# Tuning a helical minibinder against a MerR-type protein

The starting design was a 70-residue minibinder that rested its first, second and fourth helices against an HTH merR-type domain-containing protein from Nostocales.

Starting design: SLAALEQEAREFLEFLRQQLPSAAFRTWLRSSVARGVGEAEVAGMTDEDLAQMYVELTMGEEFEEEREAQ

Target, possibly one domain of the full protein: MENVRYLHRLYTKTELARRYGITTTALKKWYRFAGIIPPKKKGGYFTNDSVEAADYFYIATRYRRLTHSEYLTDVLPAGGLNDYLLKANLMSLEEFIFRYIPEETRKNDVVVRDVLERIRGHEAHQSNGFSVASVA

A model of the two together, with the target as the first chain:
Amino acid sequence: MENVRYLHRLYTKTELARRYGITTTALKKWYRFAGIIPPKKKGGYFTNDSVEAADYFYIATRYRRLTHSEYLTDVLPAGGLNDYLLKANLMSLEEFIFRYIPEETRKNDVVVRDVLERIRGHEAHQSNGFSVASVA
Amino acid sequence: SLAALEQEAREFLEFLRQQLPSAAFRTWLRSSVARGVGEAEVAGMTDEDLAQMYVELTMGEEFEEEREAQ
Repeated sequence: MENVRYLHRLYTKTELARRYGITTTALKKWYRFAGIIPPKKKGGYFTNDSVEAADYFYIATRYRRLTHSEYLTDVLPAGGLNDYLLKANLMSLEEFIFRYIPEETRKNDVVVRDVLERIRGHEAHQSNGFSVASVA
Repeated sequence: SLAALEQEAREFLEFLRQQLPSAAFRTWLRSSVARGVGEAEVAGMTDEDLAQMYVELTMGEEFEEEREAQ
């Protein structure tokens, strides 16, 4: 299917781990550090909000190279990944993605693509707590 | 056991409370619970309600797996 934008893709535990290229055991550690809630029953689905939180944790750890502890102690108090990058790197999350993630990777990493689409889709509405504040 | 699962969740909350400023911890806790039950459900919860709900929510999958394995 070429276009699935009308569906928020539902992920079981196994599918979500596969999305990030990690084991389900590793994903369970993310429950704590990324602040995501597992499905209530075996075979259930994560909420979209949990998948979004996990996506930002993935970008932070895979591409910004933060440890799990640094995410907890530095990113969360700053108000999230975008606010952390504005303070630490003087750039937005979108700017970070375009400057520091190669174009080929941006095209091939579904998580990076989904995050970019989410940022651009939310700019007019300021939903989900992403700040589009124009000042540095 | 269920008691052990509950204790693990509560130990994590205490660890996190010690690692974060108080305001950041409260925001993280509220946001995490809201990801599980929705913003409307958390609007009326106290900090104590949120902590209890977090414990229950994070135990849910492990509790179900343990019960089904019997």

The binder's Leu16, Leu20, Ala24 and Trp28 covered a hydrophobic patch formed by target Leu72, Leu76 and Pro77, while its Phe12 leaned on target Arg32. Binder Ser32 and Arg35 hydrogen-bonded to a target loop at Gly35, and the binder's Glu61 and Glu65 paired with target Lys13. All structures and binding effects here are computed, and would need experiments to confirm them.

## Round 1: R35S and L57M

Binder Arg35 hydrogen-bonded to target Gly35 and Thr47 and lay against Asp49 and Ala53; binder Leu57 touched target Ile37. The variant ranked far lower, with no reliable placement. Serine probably lacked arginine's reach, though methionine may have contributed.

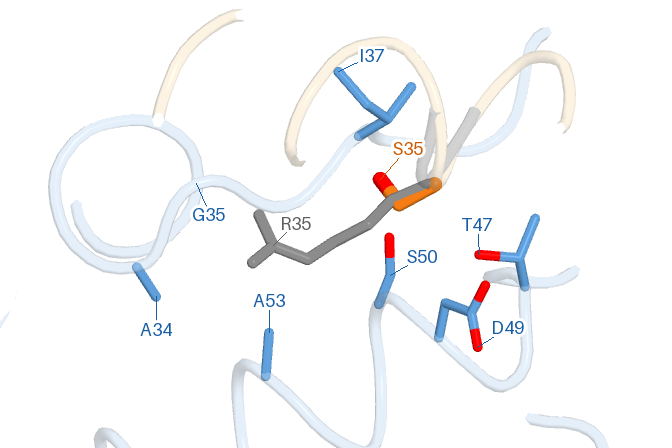
R35S overlaid on the earlier pose near target Gly35, Thr47 and Asp49, with the old side chain gray, the new one orange and target residues blue. Only one of the repeated predictions is pictured each time, with dashes for its possible hydrogen bonds; a bond that most other predictions lack is treated as absent in the text.

## Round 2: L16T and E61W

Binder Leu16 touched target Leu72, and Glu61 engaged target Lys13, Tyr31 and Pro38. Predicted affinity was about the same, so the starting design stayed. Threonine still reached Leu72, while tryptophan found target Lys41 and a backbone hydrogen bond to Pro39, perhaps offsetting the lost salt bridge.

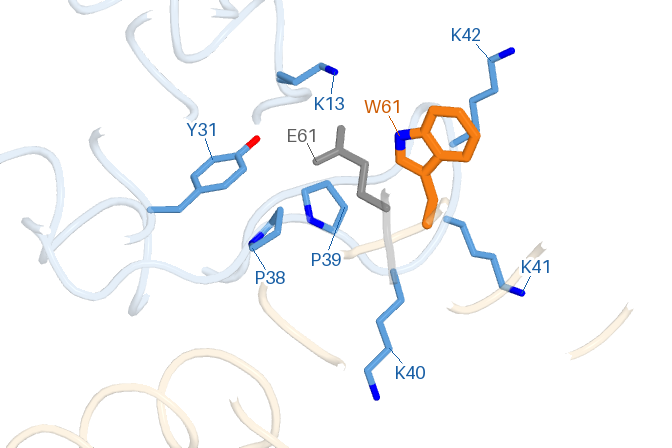
E61W among target Lys13, Tyr31, Pro39 and Lys41.

## Round 3: L16M and E62D

Binder Leu16 sat on target Leu72, whereas Glu62 only grazed target Lys28. The predicted effect was negative. The complex could not be modelled with confidence, leaving the cause unclear.

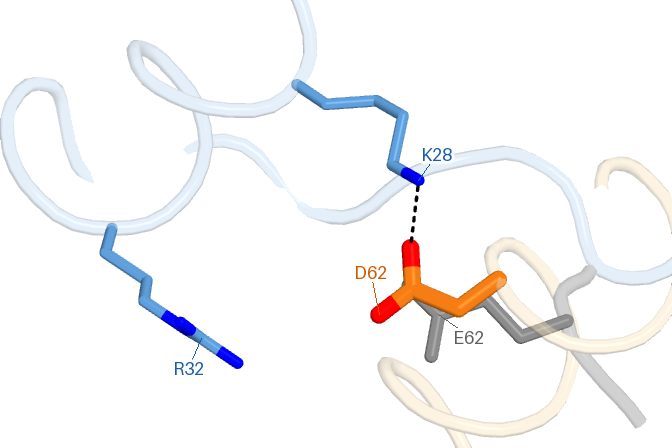
E62D beside target Lys28 and Arg32.

## Round 4: F12Y and E64Q

Binder Phe12 lay against target Arg32, and Glu64 brushed target Lys40. This pair was far inferior by the score and gave no dependable pose. Burying tyrosine's hydroxyl may have been costly, although that change was not tested alone.

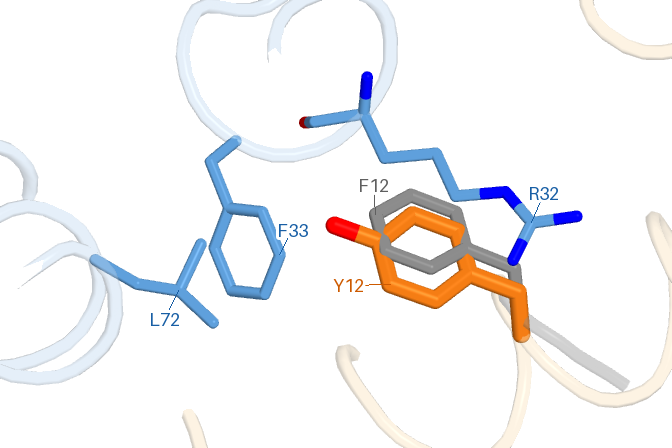
F12Y overlaid on the earlier pose, with target Arg32, Phe33 and Leu72.

## Round 5: S32V and E48D

Binder Ser32 hydrogen-bonded to the backbone of target Gly35, while Glu48 had no lasting contact. Predicted affinity was higher, and this became the working design. Valine traded the hydrogen bond for packing against target Gly35 and Ile37, suggesting that the hydroxyl was dispensable. Binder Asp48 stayed off the interface, and Phe12 gained target Leu72.

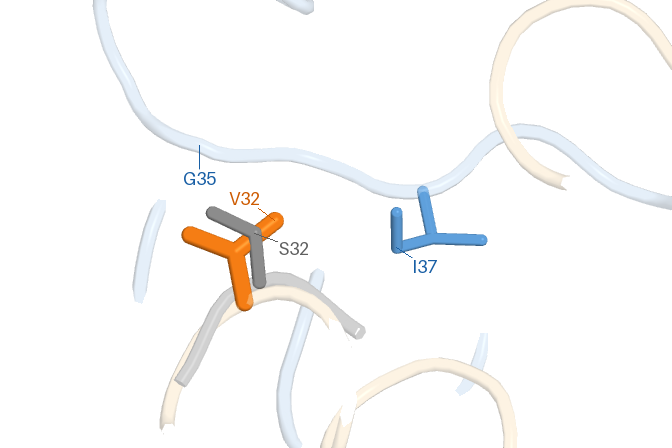
S32V next to target Gly35 and Ile37.

## Round 6: L50A and M59F

Neither Leu50 nor Met59, on the binder's fourth helix, touched the target steadily. The variant ranked far higher, and both changes were kept.

Phe59 settled against target Arg32, Ala50 remained out of contact, and the pose shifted. Binder Glu8 now paired with target Lys29, Phe12 reached target Phe33, and Phe15 met target Leu72, while the binder's Leu16 and Leu20 left the hydrophobic patch. An aromatic ring suits arginine's flat guanidinium group, but the gain may reflect the whole rearrangement, which either change could have prompted.

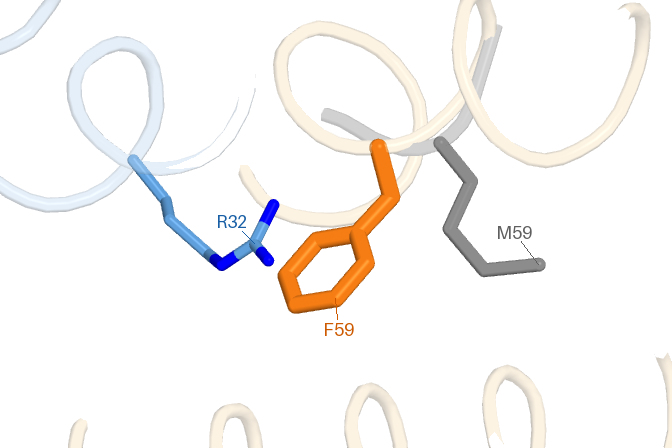
M59F at target Arg32, with the old binder overlaid on the new pose.

## Round 7: V32A and E68A

Binder Val32 rested on target Gly35 and Ile37, and Glu68 skimmed target Lys42. The predicted effect was positive, so both alanines entered the working design. Ala32 scarcely reached Ile37, Ala68 had no stable partner, and binder Trp28 and Tyr54 stopped packing against Gly35. These contacts do not explain the gain.

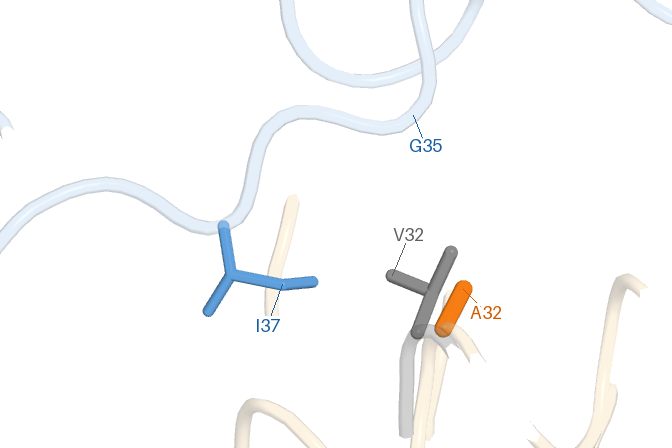
V32A facing target Gly35 and Ile37.

## Round 8: E62A and E65M

Binder Glu62 now formed salt bridges with target Lys29 and Arg32, as Glu65 did with target Lys28. Predicted affinity was much lower, and no convincing pose emerged. Removing both acids probably left this basic target helix short of countercharge.

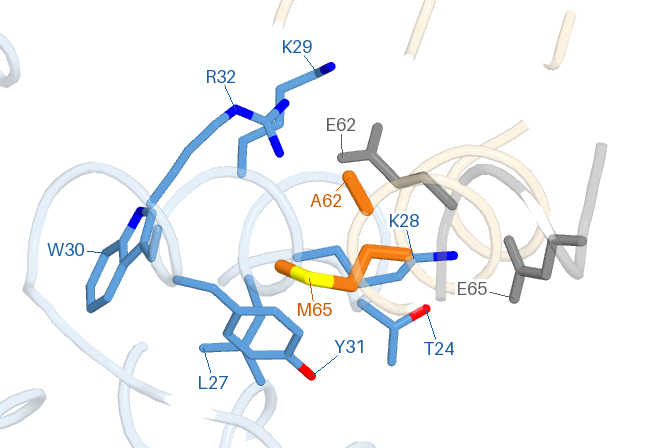
E62A and E65M overlaid on the earlier pose near target Lys28, Lys29 and Arg32.

## Round 9: W28F and E62D

Binder Trp28 covered target Leu72 and Leu76, and Glu62 bridged target Lys29 and Arg32. The ranking was essentially unchanged, and neither change was kept. Phenylalanine held both leucines and added target Gly35, while aspartate paired with target Lys28 and Arg32. Each apparently preserved the chemistry its site needed.

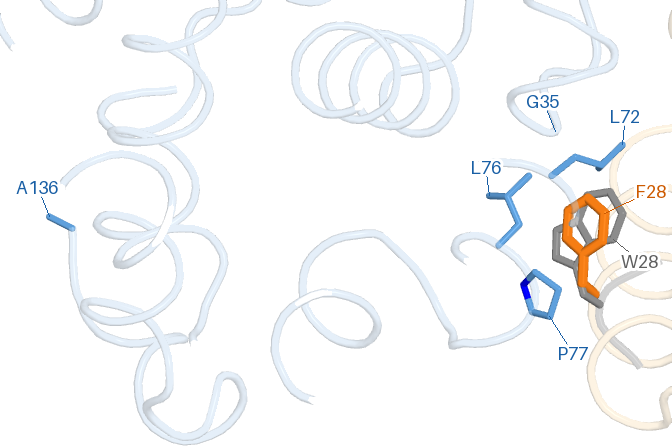
W28F with target Gly35, Leu72 and Leu76.

## Round 10: F12W and Y54Q

Binder Phe12 nestled among target Arg32, Phe33 and Leu72; Tyr54 hydrogen-bonded to the target backbone at Tyr31, Arg32 and Gly35. By the score, the result was far inferior. Tryptophan kept phenylalanine's partners, but glutamine bonded only to Arg32, and binder Gln19 and Phe25 lost target Thr73 and Leu72, respectively. Poorer backbone recognition, added bulk or both could be responsible.

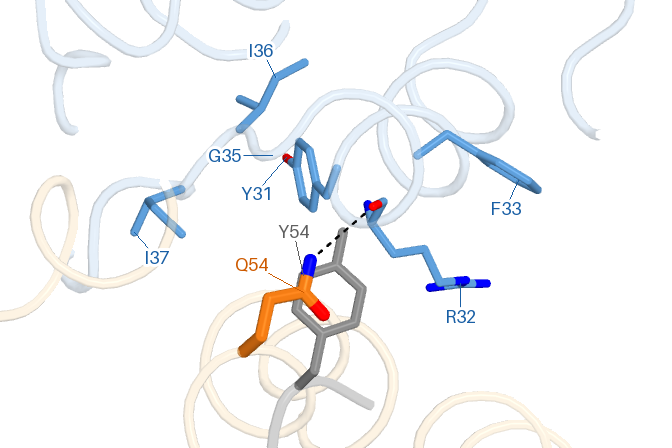
Y54Q alongside target Tyr31, Arg32 and Gly35.

## Round 11: L57Y and F59H

Binder Leu57 contacted target Ile37, and Phe59 lay on target Arg32. This combination ranked far lower. Tyrosine retained Ile37 and added target Lys40, but histidine made no steady contact, and binder Glu8 and Glu62 both lost their bridges to target Lys29. The hold on the basic helix seems to have suffered.

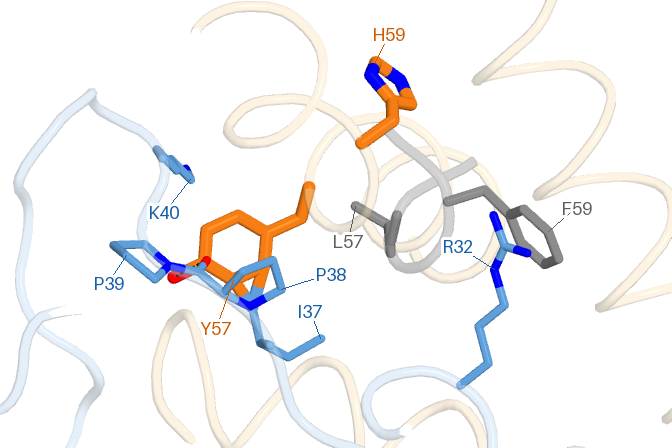
L57Y and F59H with target Arg32, Ile37 and Lys40.

## Round 12: G36F and E62Y

Binder Gly36 lay just within reach of target Ile37, while Glu62 paired with target Lys29 and Arg32. The predicted effect was strongly negative, with no trustworthy placement. Losing the charge is a plausible cause, as in round 8, and phenylalanine may also have crowded the target loop.

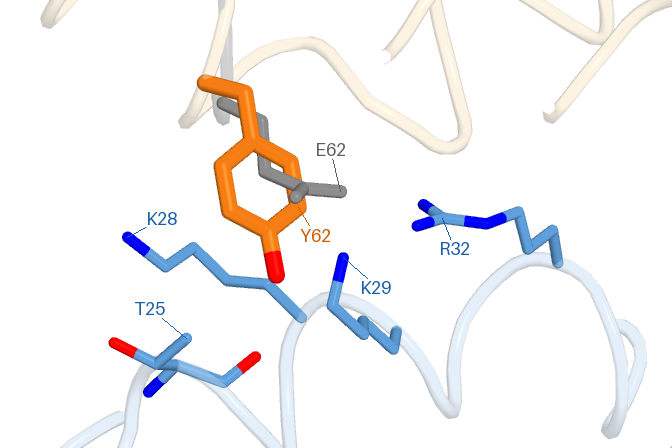
E62Y overlaid on the earlier pose beside target Lys28, Lys29 and Arg32.

## Round 13: A32I and Y54T

Binder Ala32 grazed target Ile37, and Tyr54 both bonded to the target backbone and leaned on target Arg32. Predicted affinity came out much lower. Isoleucine packed against target Gly35 and Ile37, as valine had, but threonine lost steady contact altogether. With round 10, this suggests that tyrosine's reach mattered, though neither round isolated it.

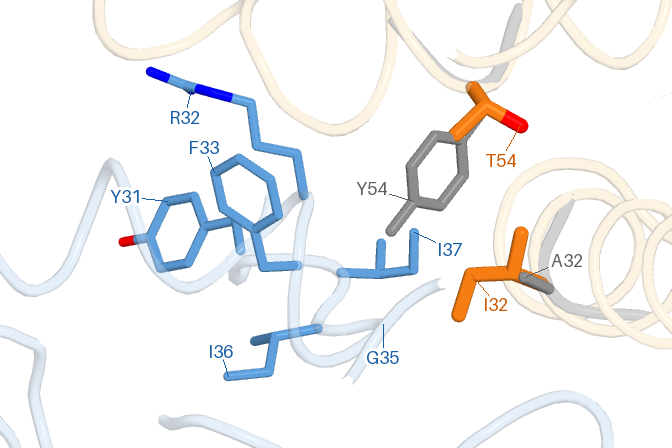
Y54T and A32I around target Tyr31, Arg32, Gly35 and Ile37.

## Round 14: W28V and F59D

Binder Trp28 spanned target Leu72 and Leu76, and Phe59 covered target Arg32. The variant was inferior by the score. Valine touched target Leu76 and Pro77 but missed Leu72. Aspartate did not pair with Arg32, instead using its backbone to bond to target Lys40, and binder Glu8 lost its salt bridges. Losing either aromatic side chain could have contributed.

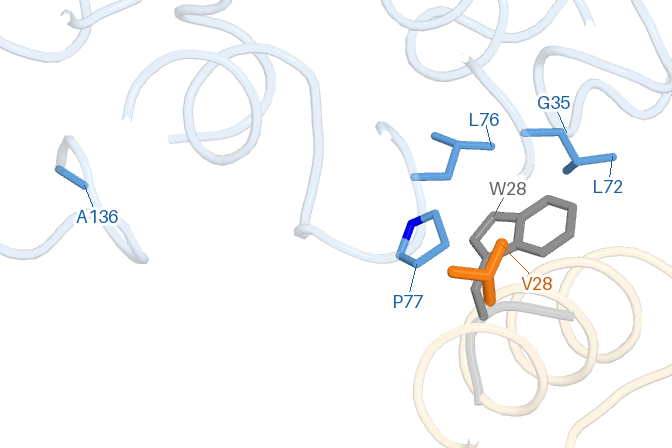
W28V over target Leu72, Leu76 and Pro77.

## Round 15: A24P and D47A

Binder Ala24 lightly touched target Pro77, and Asp47 had no regular target partner. The predicted effect was neutral, leaving the working design in place. The new proline packed against Pro77 while Ala47 stayed clear, so extra contact there apparently added little.

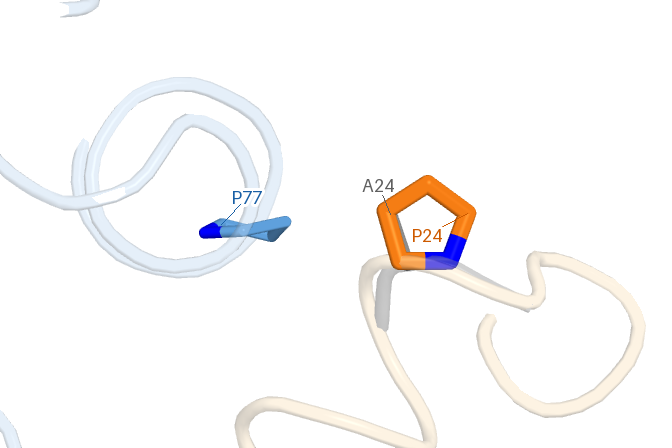
A24P opposite target Pro77.

## Round 16: F15Y and E61K

Binder Phe15 rested on target Leu72 and Thr73; Glu61 paired with target Lys13, bonded to Tyr31 and touched Lys28. The design ranked far lower and could not be placed reliably. Lysine among lysines would probably be repelled, and the added hydroxyl may have suited the hydrophobic patch poorly.

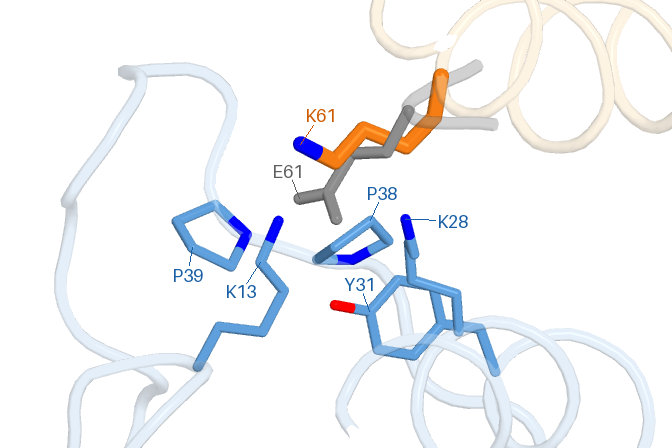
E61K overlaid on the earlier pose among target Lys13, Lys28 and Tyr31.

## Round 17: R35V and T58Y

Binder Arg35 bonded to the backbone of target Gly35, and Thr58 fitted against target Tyr31 and Arg32. Predicted affinity was far lower. Valine touched target Ile37 but lost the hydrogen bond. Tyrosine spread onto target Gly35, Ile36 and Ile37, while binder Phe15 and Phe25 came off target Leu72, suggesting that the larger ring wedged the surfaces apart.

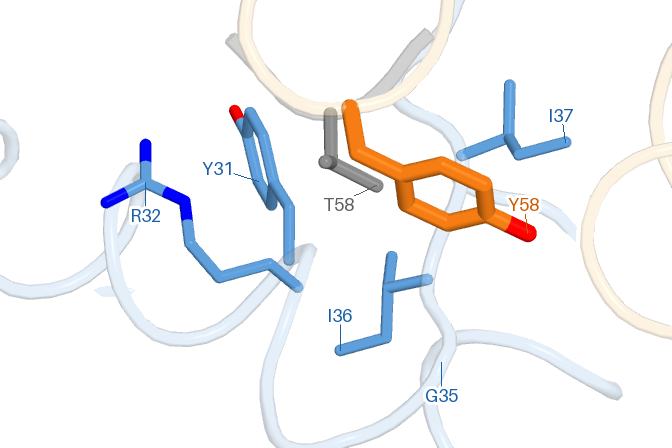
T58Y against target Tyr31, Arg32, Gly35, Ile36 and Ile37.

## The final design: S32A, E48D, L50A, M59F and E68A

The working design from round 7 was the best overall and ranked far higher than the start, with a confidently predicted interface.

Final design: SLAALEQEAREFLEFLRQQLPSAAFRTWLRSAVARGVGEAEVAGMTDDDAAQMYVELTFGEEFEEERAAQ

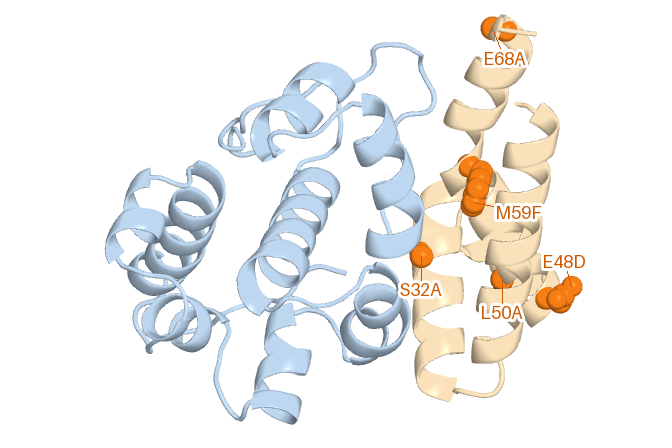
The final complex, with the target pale blue, the binder pale orange and side chains that differ from the start as orange spheres.

## What this target wants

The predictions favor acids at binder positions 8, 61, 62 and 65, facing the target's Lys13, Lys28, Lys29 and Arg32. They also favor phenylalanines at binder positions 12 and 59 against Arg32, and aromatic rings at 15, 25 and 28 over the target patch around Leu72. Near the target loop, the preferred arrangement has binder Tyr54 and Arg35 bonding to backbone, Leu57 against target Ile37, and compact residues at binder positions 32, 36 and 58.

Because changes came in pairs, individual assignments remain inferences. With that caution, the predictions argue against removing the charge at binder position 62, reversing it at 61, shortening 35 or 54, replacing the interface phenylalanines with more polar residues, or adding bulk beside the target loop.